# Reshaping a minibinder against a Rhizopogon protein

The target was a peptidase A2 domain-containing protein from Rhizopogon vesiculosus, possibly just one domain of it.

Target sequence: MASANELSGCSPKRLWDEYEHTLHRAEDGTITAHHSIPLQCIEVTILGRSFTCILDQGAEIIVMHKDIWQSLGIPLRSDHVMTMESANKSKDAMLGVIENLGFDFGGGEIQLQVQVIKKAPFKILLGRPFYAHTSCVTRDTINGDQNITLSDPNTGKEITIATRNWLKVLGPGF

Starting minibinder: SMFLELLGEANEQGVGPEDAEDLFRRPEAFRKMMEAHRDWQSGRATLEEAAERIVALAEARRRQ

Predicted complex (target, then binder):
Amino acid sequence: MASANELSGCSPKRLWDEYEHTLHRAEDGTITAHHSIPLQCIEVTILGRSFTCILDQGAEIIVMHKDIWQSLGIPLRSDHVMTMESANKSKDAMLGVIENLGFDFGGGEIQLQVQVIKKAPFKILLGRPFYAHTSCVTRDTINGDQNITLSDPNTGKEITIATRNWLKVLGPGF
Amino acid sequence: SMFLELLGEANEQGVGPEDAEDLFRRPEAFRKMMEAHRDWQSGRATLEEAAERIVALAEARRRQ
């Protein structure tokens, strides 16, 4: 990099170095856990369009932001809506359900049930129903890298996907 | 994750996922978002205060 980048600190590589400077300390005799690791994500094709989907095994549902649903132009079942917290007081109120939506992870479509919500900081999030439906096997490594292996329950086909750090997918490139 | 929680609070204050993605792509905005996150994690700011800084970034972007 040019010396101007050294003075400014604006290069994308420098920004990532500042963000990720806390690494393992093998020479100190202790391997120290990361302070935090951002969620992983995968690319999925839905109705011919590509989306980055957040992987979150701690979530009880598969959710889609209403703006994504509107852009897809598909029907919604609103007569079986449940709130995320059971009561009518959830501020993430669901608009309805897409009962059978094809998600292509690279090996053909897998059919999932998707809850459409009014507000979220993300476009699509894959929670527990995704993991259960695909019999997902997750393998994490100490550096924060991850692979998942998915099985389509209707065809028996398996695929293995290297997931990606969600912030690196969205953040500034090099 | 803790960072997603911060974005959730900013979303409650009006920052949608498209706004957040635009901020992520810009190195100076990304740095300020990371600073807000760090200040929240260290106790120098509350979650709501850190989110307000992200909202301000998004509002400044919309004016341009």

Every structure and outcome here was computed, and none was measured.

## Mutant 1

With glutamine in place of the binder's Leu4 and threonine in place of Asn11, the modelled interface deteriorated. No reliable pose emerged. Leu4 had rested against the target's Pro121 and Trp166, and Asn11 had hydrogen-bonded to the target's Ala120 backbone, so either replacement could have removed an anchor.

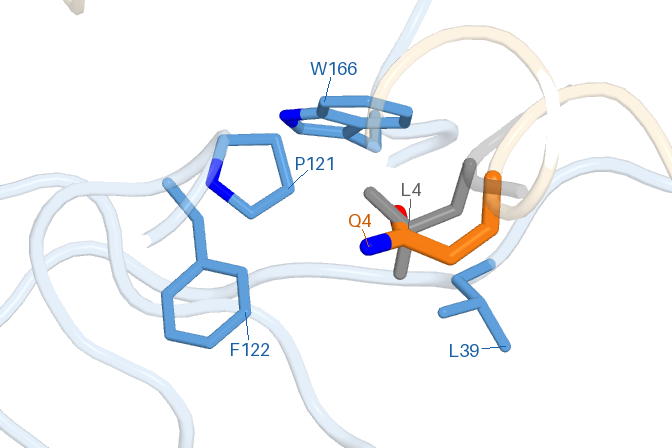
Glutamine at position 4 (orange) is overlaid on the earlier pose with the old leucine (gray), near target Pro121 and Trp166 (blue). These views use one predicted model apiece and draw its polar contacts as dashes; some don't hold up in repeat predictions, and the text doesn't count them.

## Mutant 2

Tryptophan in place of Ser1, arginine in place of Asn11 and asparagine in place of Glu12 scored below the starting design. The binder could not be placed confidently. Any relief from removing Glu12's charge near the target's Asp92 may have been outweighed by disturbing Asn11's hydrogen bond.

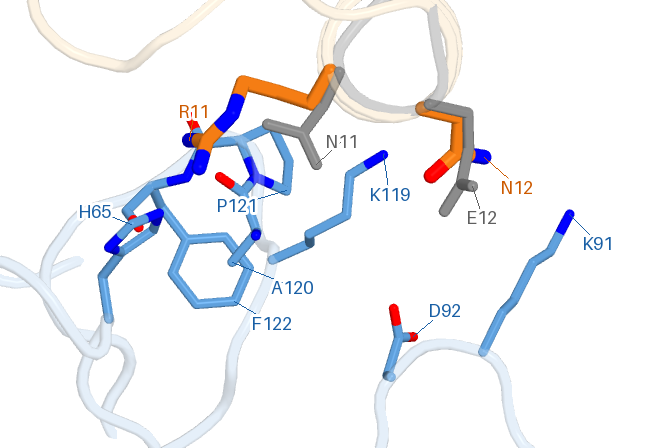
Arg11 and Asn12 are overlaid on the earlier pose, near target Asp92 and Ala120.

## Mutant 3

Glutamate in place of Phe3, aspartate in place of Glu21 and glycine in place of Met34 were expected to reduce affinity. The pose became uncertain. Phe3 and Met34 had offered nonpolar surface to the target's Leu167 and Tyr19, respectively, while a shorter acid might miss Glu21's salt bridge partner, target Lys123.

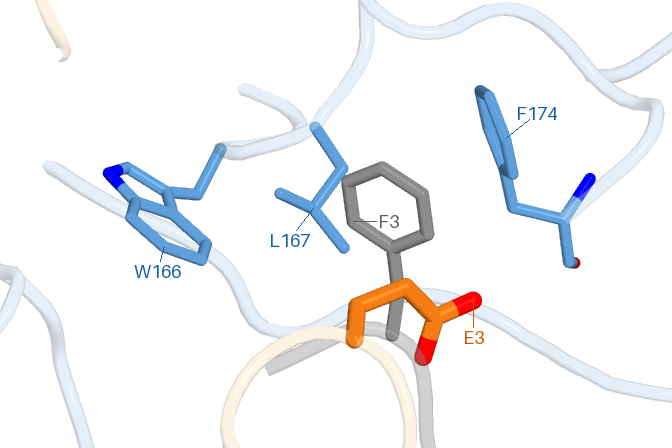
Glutamate replaces Phe3 beside target Trp166 and Leu167.

## Mutant 4

Tyrosine in place of Phe24, with phenylalanine in place of Met34, scored below the baseline. No dependable pose was found. Phe24 had lain against the target's Leu167, Leu170 and Gly171, perhaps leaving little room for a hydroxyl, though a rigid ring at 34 could also have been responsible.

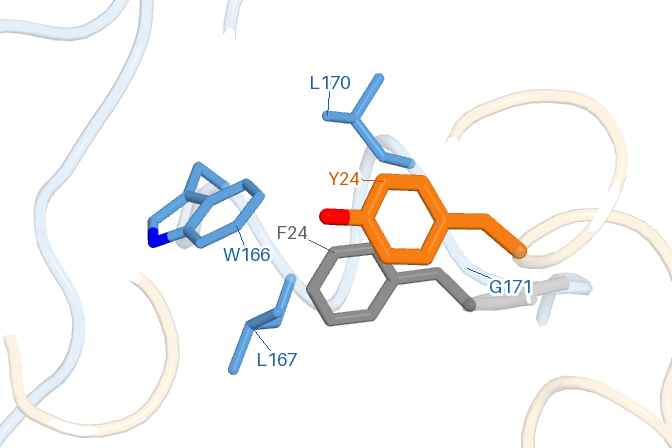
Tyrosine replaces Phe24 near target Leu167, Leu170 and Gly171.

## Mutant 5

Asparagine in place of Ser1, tyrosine in place of Pro17 and leucine in place of Ala20 improved the modelled interface, and all were carried forward. On the second helix, Tyr17 kept proline's contacts with the target's His65, Phe122 and Lys123 and extended to Asp67 and Pro121. Leu20 also reached Pro121, while Asn1 made no lasting contact. The larger side chains probably filled empty space, offsetting the loss of Glu18's salt bridge to target Lys123.

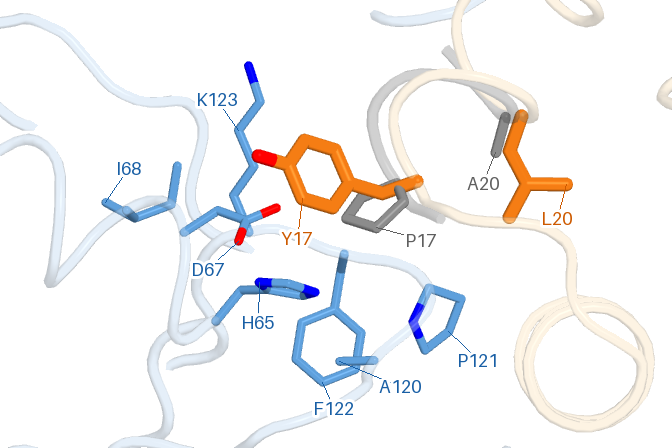
Tyr17 and Leu20 replace proline and alanine near target His65, Asp67 and Pro121.

## Mutant 6

Lysine in place of Glu5, glutamate in place of Asn11 and serine in place of Tyr17 scored far below the new baseline. The model offered no trustworthy pose. Glu5 had no regular partner, so suspicion fell on shrinking Tyr17 and putting a charge against the target's Ala120 and Pro121.

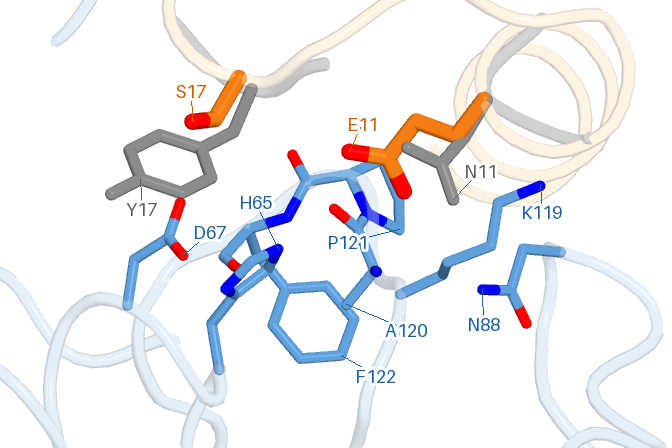
Ser17 and Glu11 are overlaid on the earlier pose, near target His65, Ala120 and Pro121.

## Mutant 7

Alanine in place of Phe24 and glutamine in place of His37 were expected to enhance affinity, and this became the baseline. Ala24 gave up the target's Leu167 but kept Leu170, and Gln37 lost histidine's faint contact with target Tyr19. Meanwhile, binder Phe3 gained the target's Trp166 and Leu170. Removing the ring at 24 may have let the first helix settle closer.

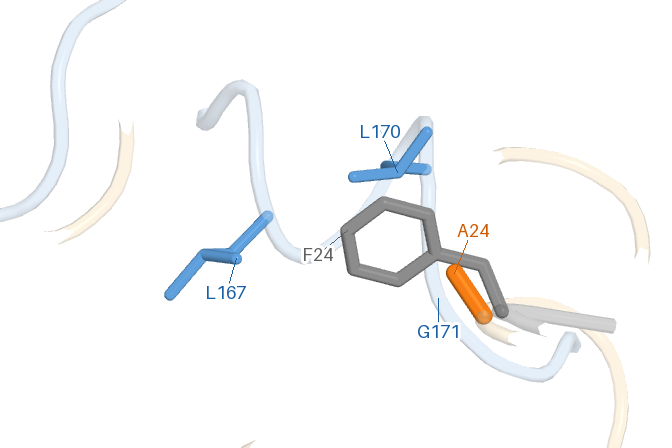
Alanine replaces Phe24 near target Leu167 and Leu170.

## Mutant 8

With isoleucine in place of Leu4, serine in place of Arg38 and alanine in place of Arg61, the modelled interface deteriorated sharply. Ile4 traded the target's Phe122 for Ile54, and binder Glu21 and Arg31 lost contacts. Neither arginine had consistently touched the target, so the contacts did not readily explain so large a drop.

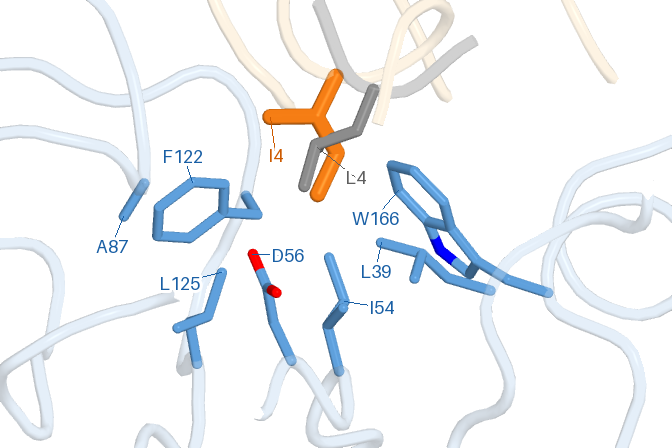
Isoleucine replaces Leu4 among target Leu39, Ile54, Phe122 and Trp166.

## Mutant 9

Isoleucine in place of both Met2 and Leu4 scored far below the baseline. The binder's placement was unresolved. Met2 had no steady partner, whereas Leu4 had nestled among the target's Leu39, Phe122 and Trp166. Side chains that branch close to the backbone may have strained this helix end.

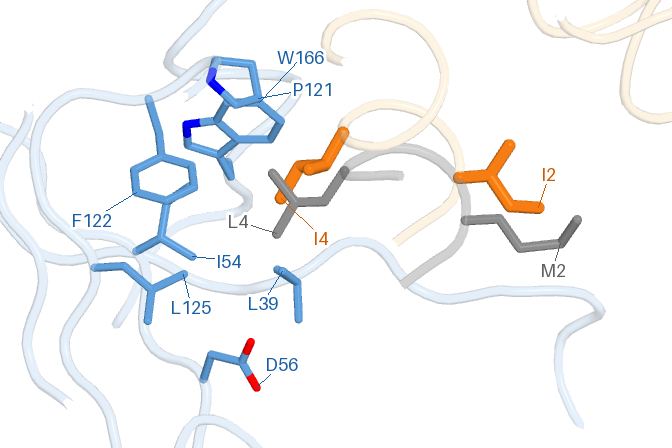
Isoleucines replace Met2 and Leu4, with target Leu39, Phe122 and Trp166 drawn.

## Mutant 10

Tryptophan in place of Glu12, phenylalanine in place of Ala24 and glutamine in place of Phe30 were expected to reduce affinity greatly. Trp12 touched the target's Lys89 and Lys119 but forfeited the salt bridge Glu12 made with Lys119 in this baseline. Gln30 merely grazed target Leu167, abandoning Trp16, Gly171 and Pro172. With the ring back at 24, Phe3 lost target Leu170, which was consistent with crowding.

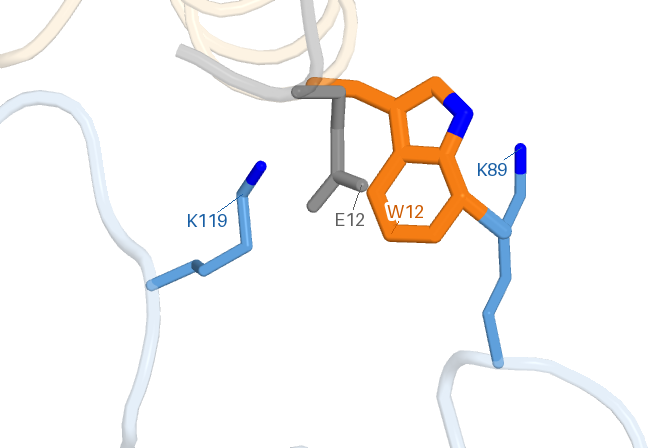
Tryptophan replaces Glu12 near target Lys89 and Lys119.

## Mutant 11

The modelled interface deteriorated badly with lysine in place of Asn1, histidine in place of Asn11 and tyrosine in place of Glu21. No convincing pose remained to show what became of their contacts with the target's Leu39, Ala120 and Leu170, respectively. Every Asn11 replacement so far had ended this way, though none came alone.

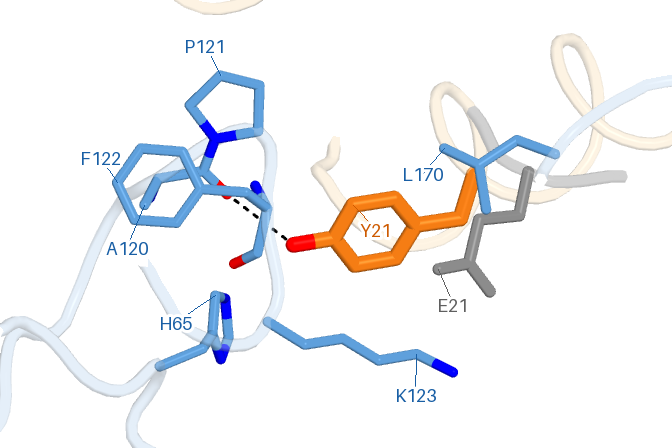
Tyrosine replaces Glu21 near target Lys123 and Leu170.

## Mutant 12

Tyrosine in place of Leu4, glutamine in place of Glu12 and isoleucine in place of Arg26 scored far below the baseline. Tyr4 kept leucine's partners, but binder Phe3 lost target Trp166 and Leu7 lost target Pro121, as though the ring had propped the helix away. Gln12 could not form the salt bridge to target Lys119, and Ile26 lost a marginal contact with target Pro172.

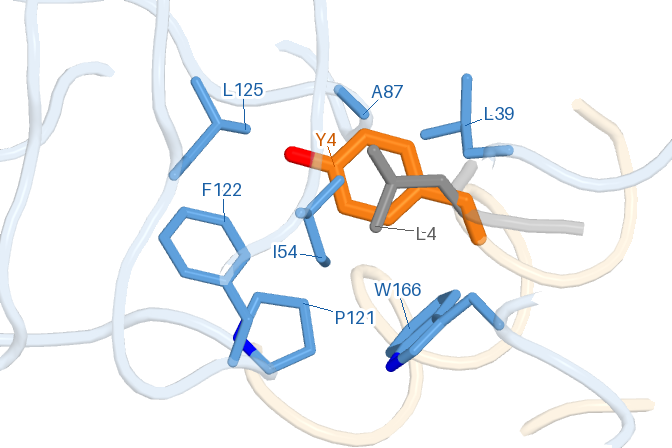
Tyrosine replaces Leu4 among target Leu39, Phe122 and Trp166.

## Mutant 13

Isoleucine in place of Leu4, phenylalanine in place of Gly8 and serine in place of Phe30 scored above the baseline and were all kept. The binder shifted. Where glycine had only brushed the target's Pro121, Phe8 spread across Asn88, Ala120, Pro121 and Phe122. Ser30 hydrogen-bonded to the target's Lys168 backbone, and Tyr17 to target Asp67, although Asn11 lost its bond to target Ala120.

Ile4 sat against the target's Leu39 and Ile54. Having appeared in two poorer mutants, it apparently depended on context, perhaps on Phe8 taking over the contact with Phe122.

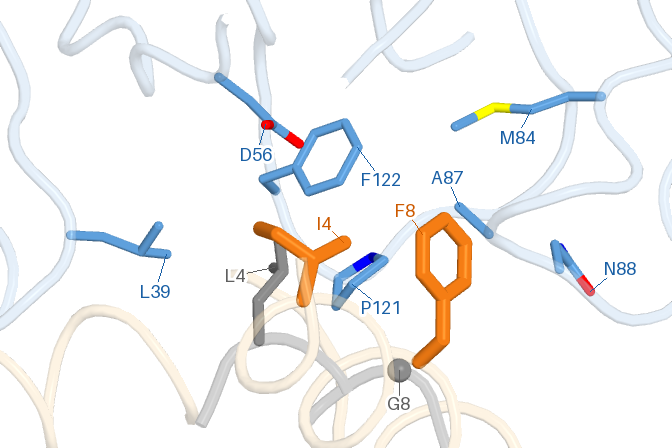
Ile4 and Phe8 replace leucine and glycine near target Leu39, Asn88, Pro121 and Phe122.

## Mutant 14

Leucine in place of Phe8, glycine in place of Glu12 and isoleucine in place of Ala24 were expected to reduce affinity substantially. The pose moved again, and Leu8 retained only target Pro121. Ile24 lost alanine's contact with target Trp166 and its backbone hydrogen bond to target Lys168, suggesting that a small residue allowed a closer approach. Gly12 removed a charge near target Asp92 but may have loosened the helix.

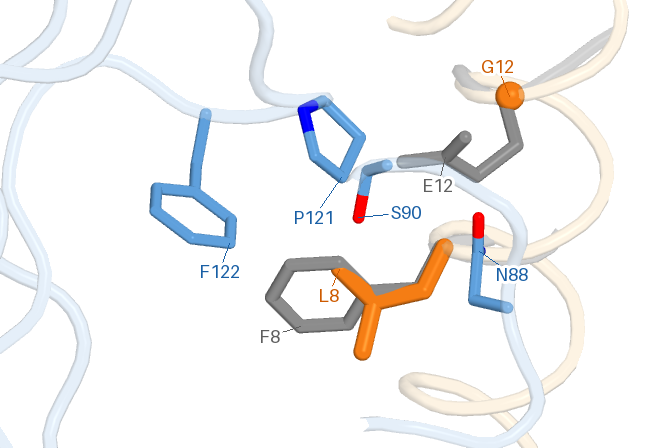
Leu8 and Gly12 are shown near target Asn88, Pro121 and Phe122, with the old binder overlaid on the new pose.

## Mutant 15

With aspartate in place of Glu5 and glutamine in place of Tyr17, the design scored below the baseline. Position 5 stayed clear of the target. Gln17 kept most of tyrosine's neighbors but lost target Asp67, hydrogen bond included. That was the likelier cost, despite new contacts from binder Asn11.

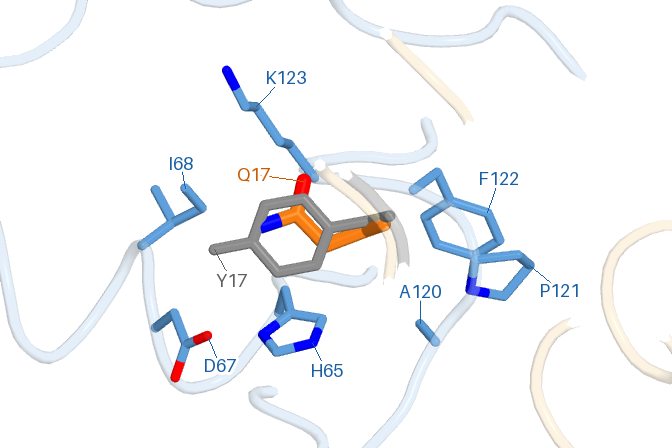
Glutamine replaces Tyr17 near target His65, Asp67 and Phe122.

## Mutant 16

Isoleucine in place of Phe3 and asparagine in place of Glu12 made the modelled interface deteriorate markedly. Ile3 held the target's Leu39 but lost Trp166 and Leu167, presumably lacking the ring's reach. Binder Met34 also lost target Pro38. Asn12 shed the charge near target Asp92 but only skimmed Lys119.

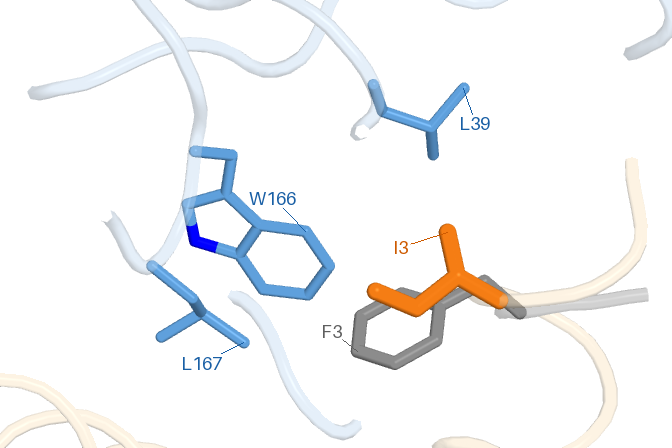
Isoleucine replaces Phe3 near target Leu39, Trp166 and Leu167.

## What this target wants

Mutant 13 was the best design overall, scoring far above the start with a confidently predicted interface.

Final sequence: NMFIELLFEANEQGVGYEDLEDLARRPEASRKMMEAQRDWQSGRATLEEAAERIVALAEARRRQ

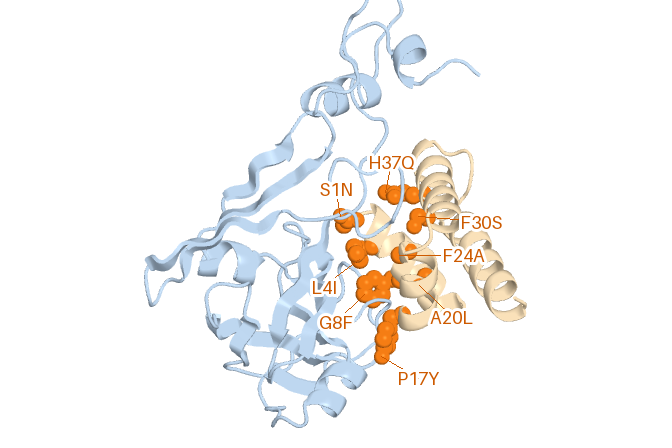
The final complex shows the target in pale blue, the binder in pale orange and side chains that differ from the start as orange spheres.

The predictions favored a nonpolar face on the binder's first helix: Phe3 against the target's Leu39, Trp166 and Leu167, aliphatic residues at 4 and 7, and Phe8 over the target's Ala120 to Phe122. On the second helix, they favored Tyr17 reaching target Asp67, Leu20 against target Pro121 and Glu21 paired with target Lys123. Small residues at 24 and 30 hydrogen-bonded to the target's Lys168 backbone, while Met33 and Met34 covered target Leu167.

The predictions argued against giving up the rings at 3, 8 or 17, adding bulk at 24, or putting glutamine or tyrosine at 4. Asn11 also looked worth keeping, and no mutant that replaced Glu12 helped, despite its proximity to target Asp92. Because replacements always came in groups, each single-position preference remained an inference.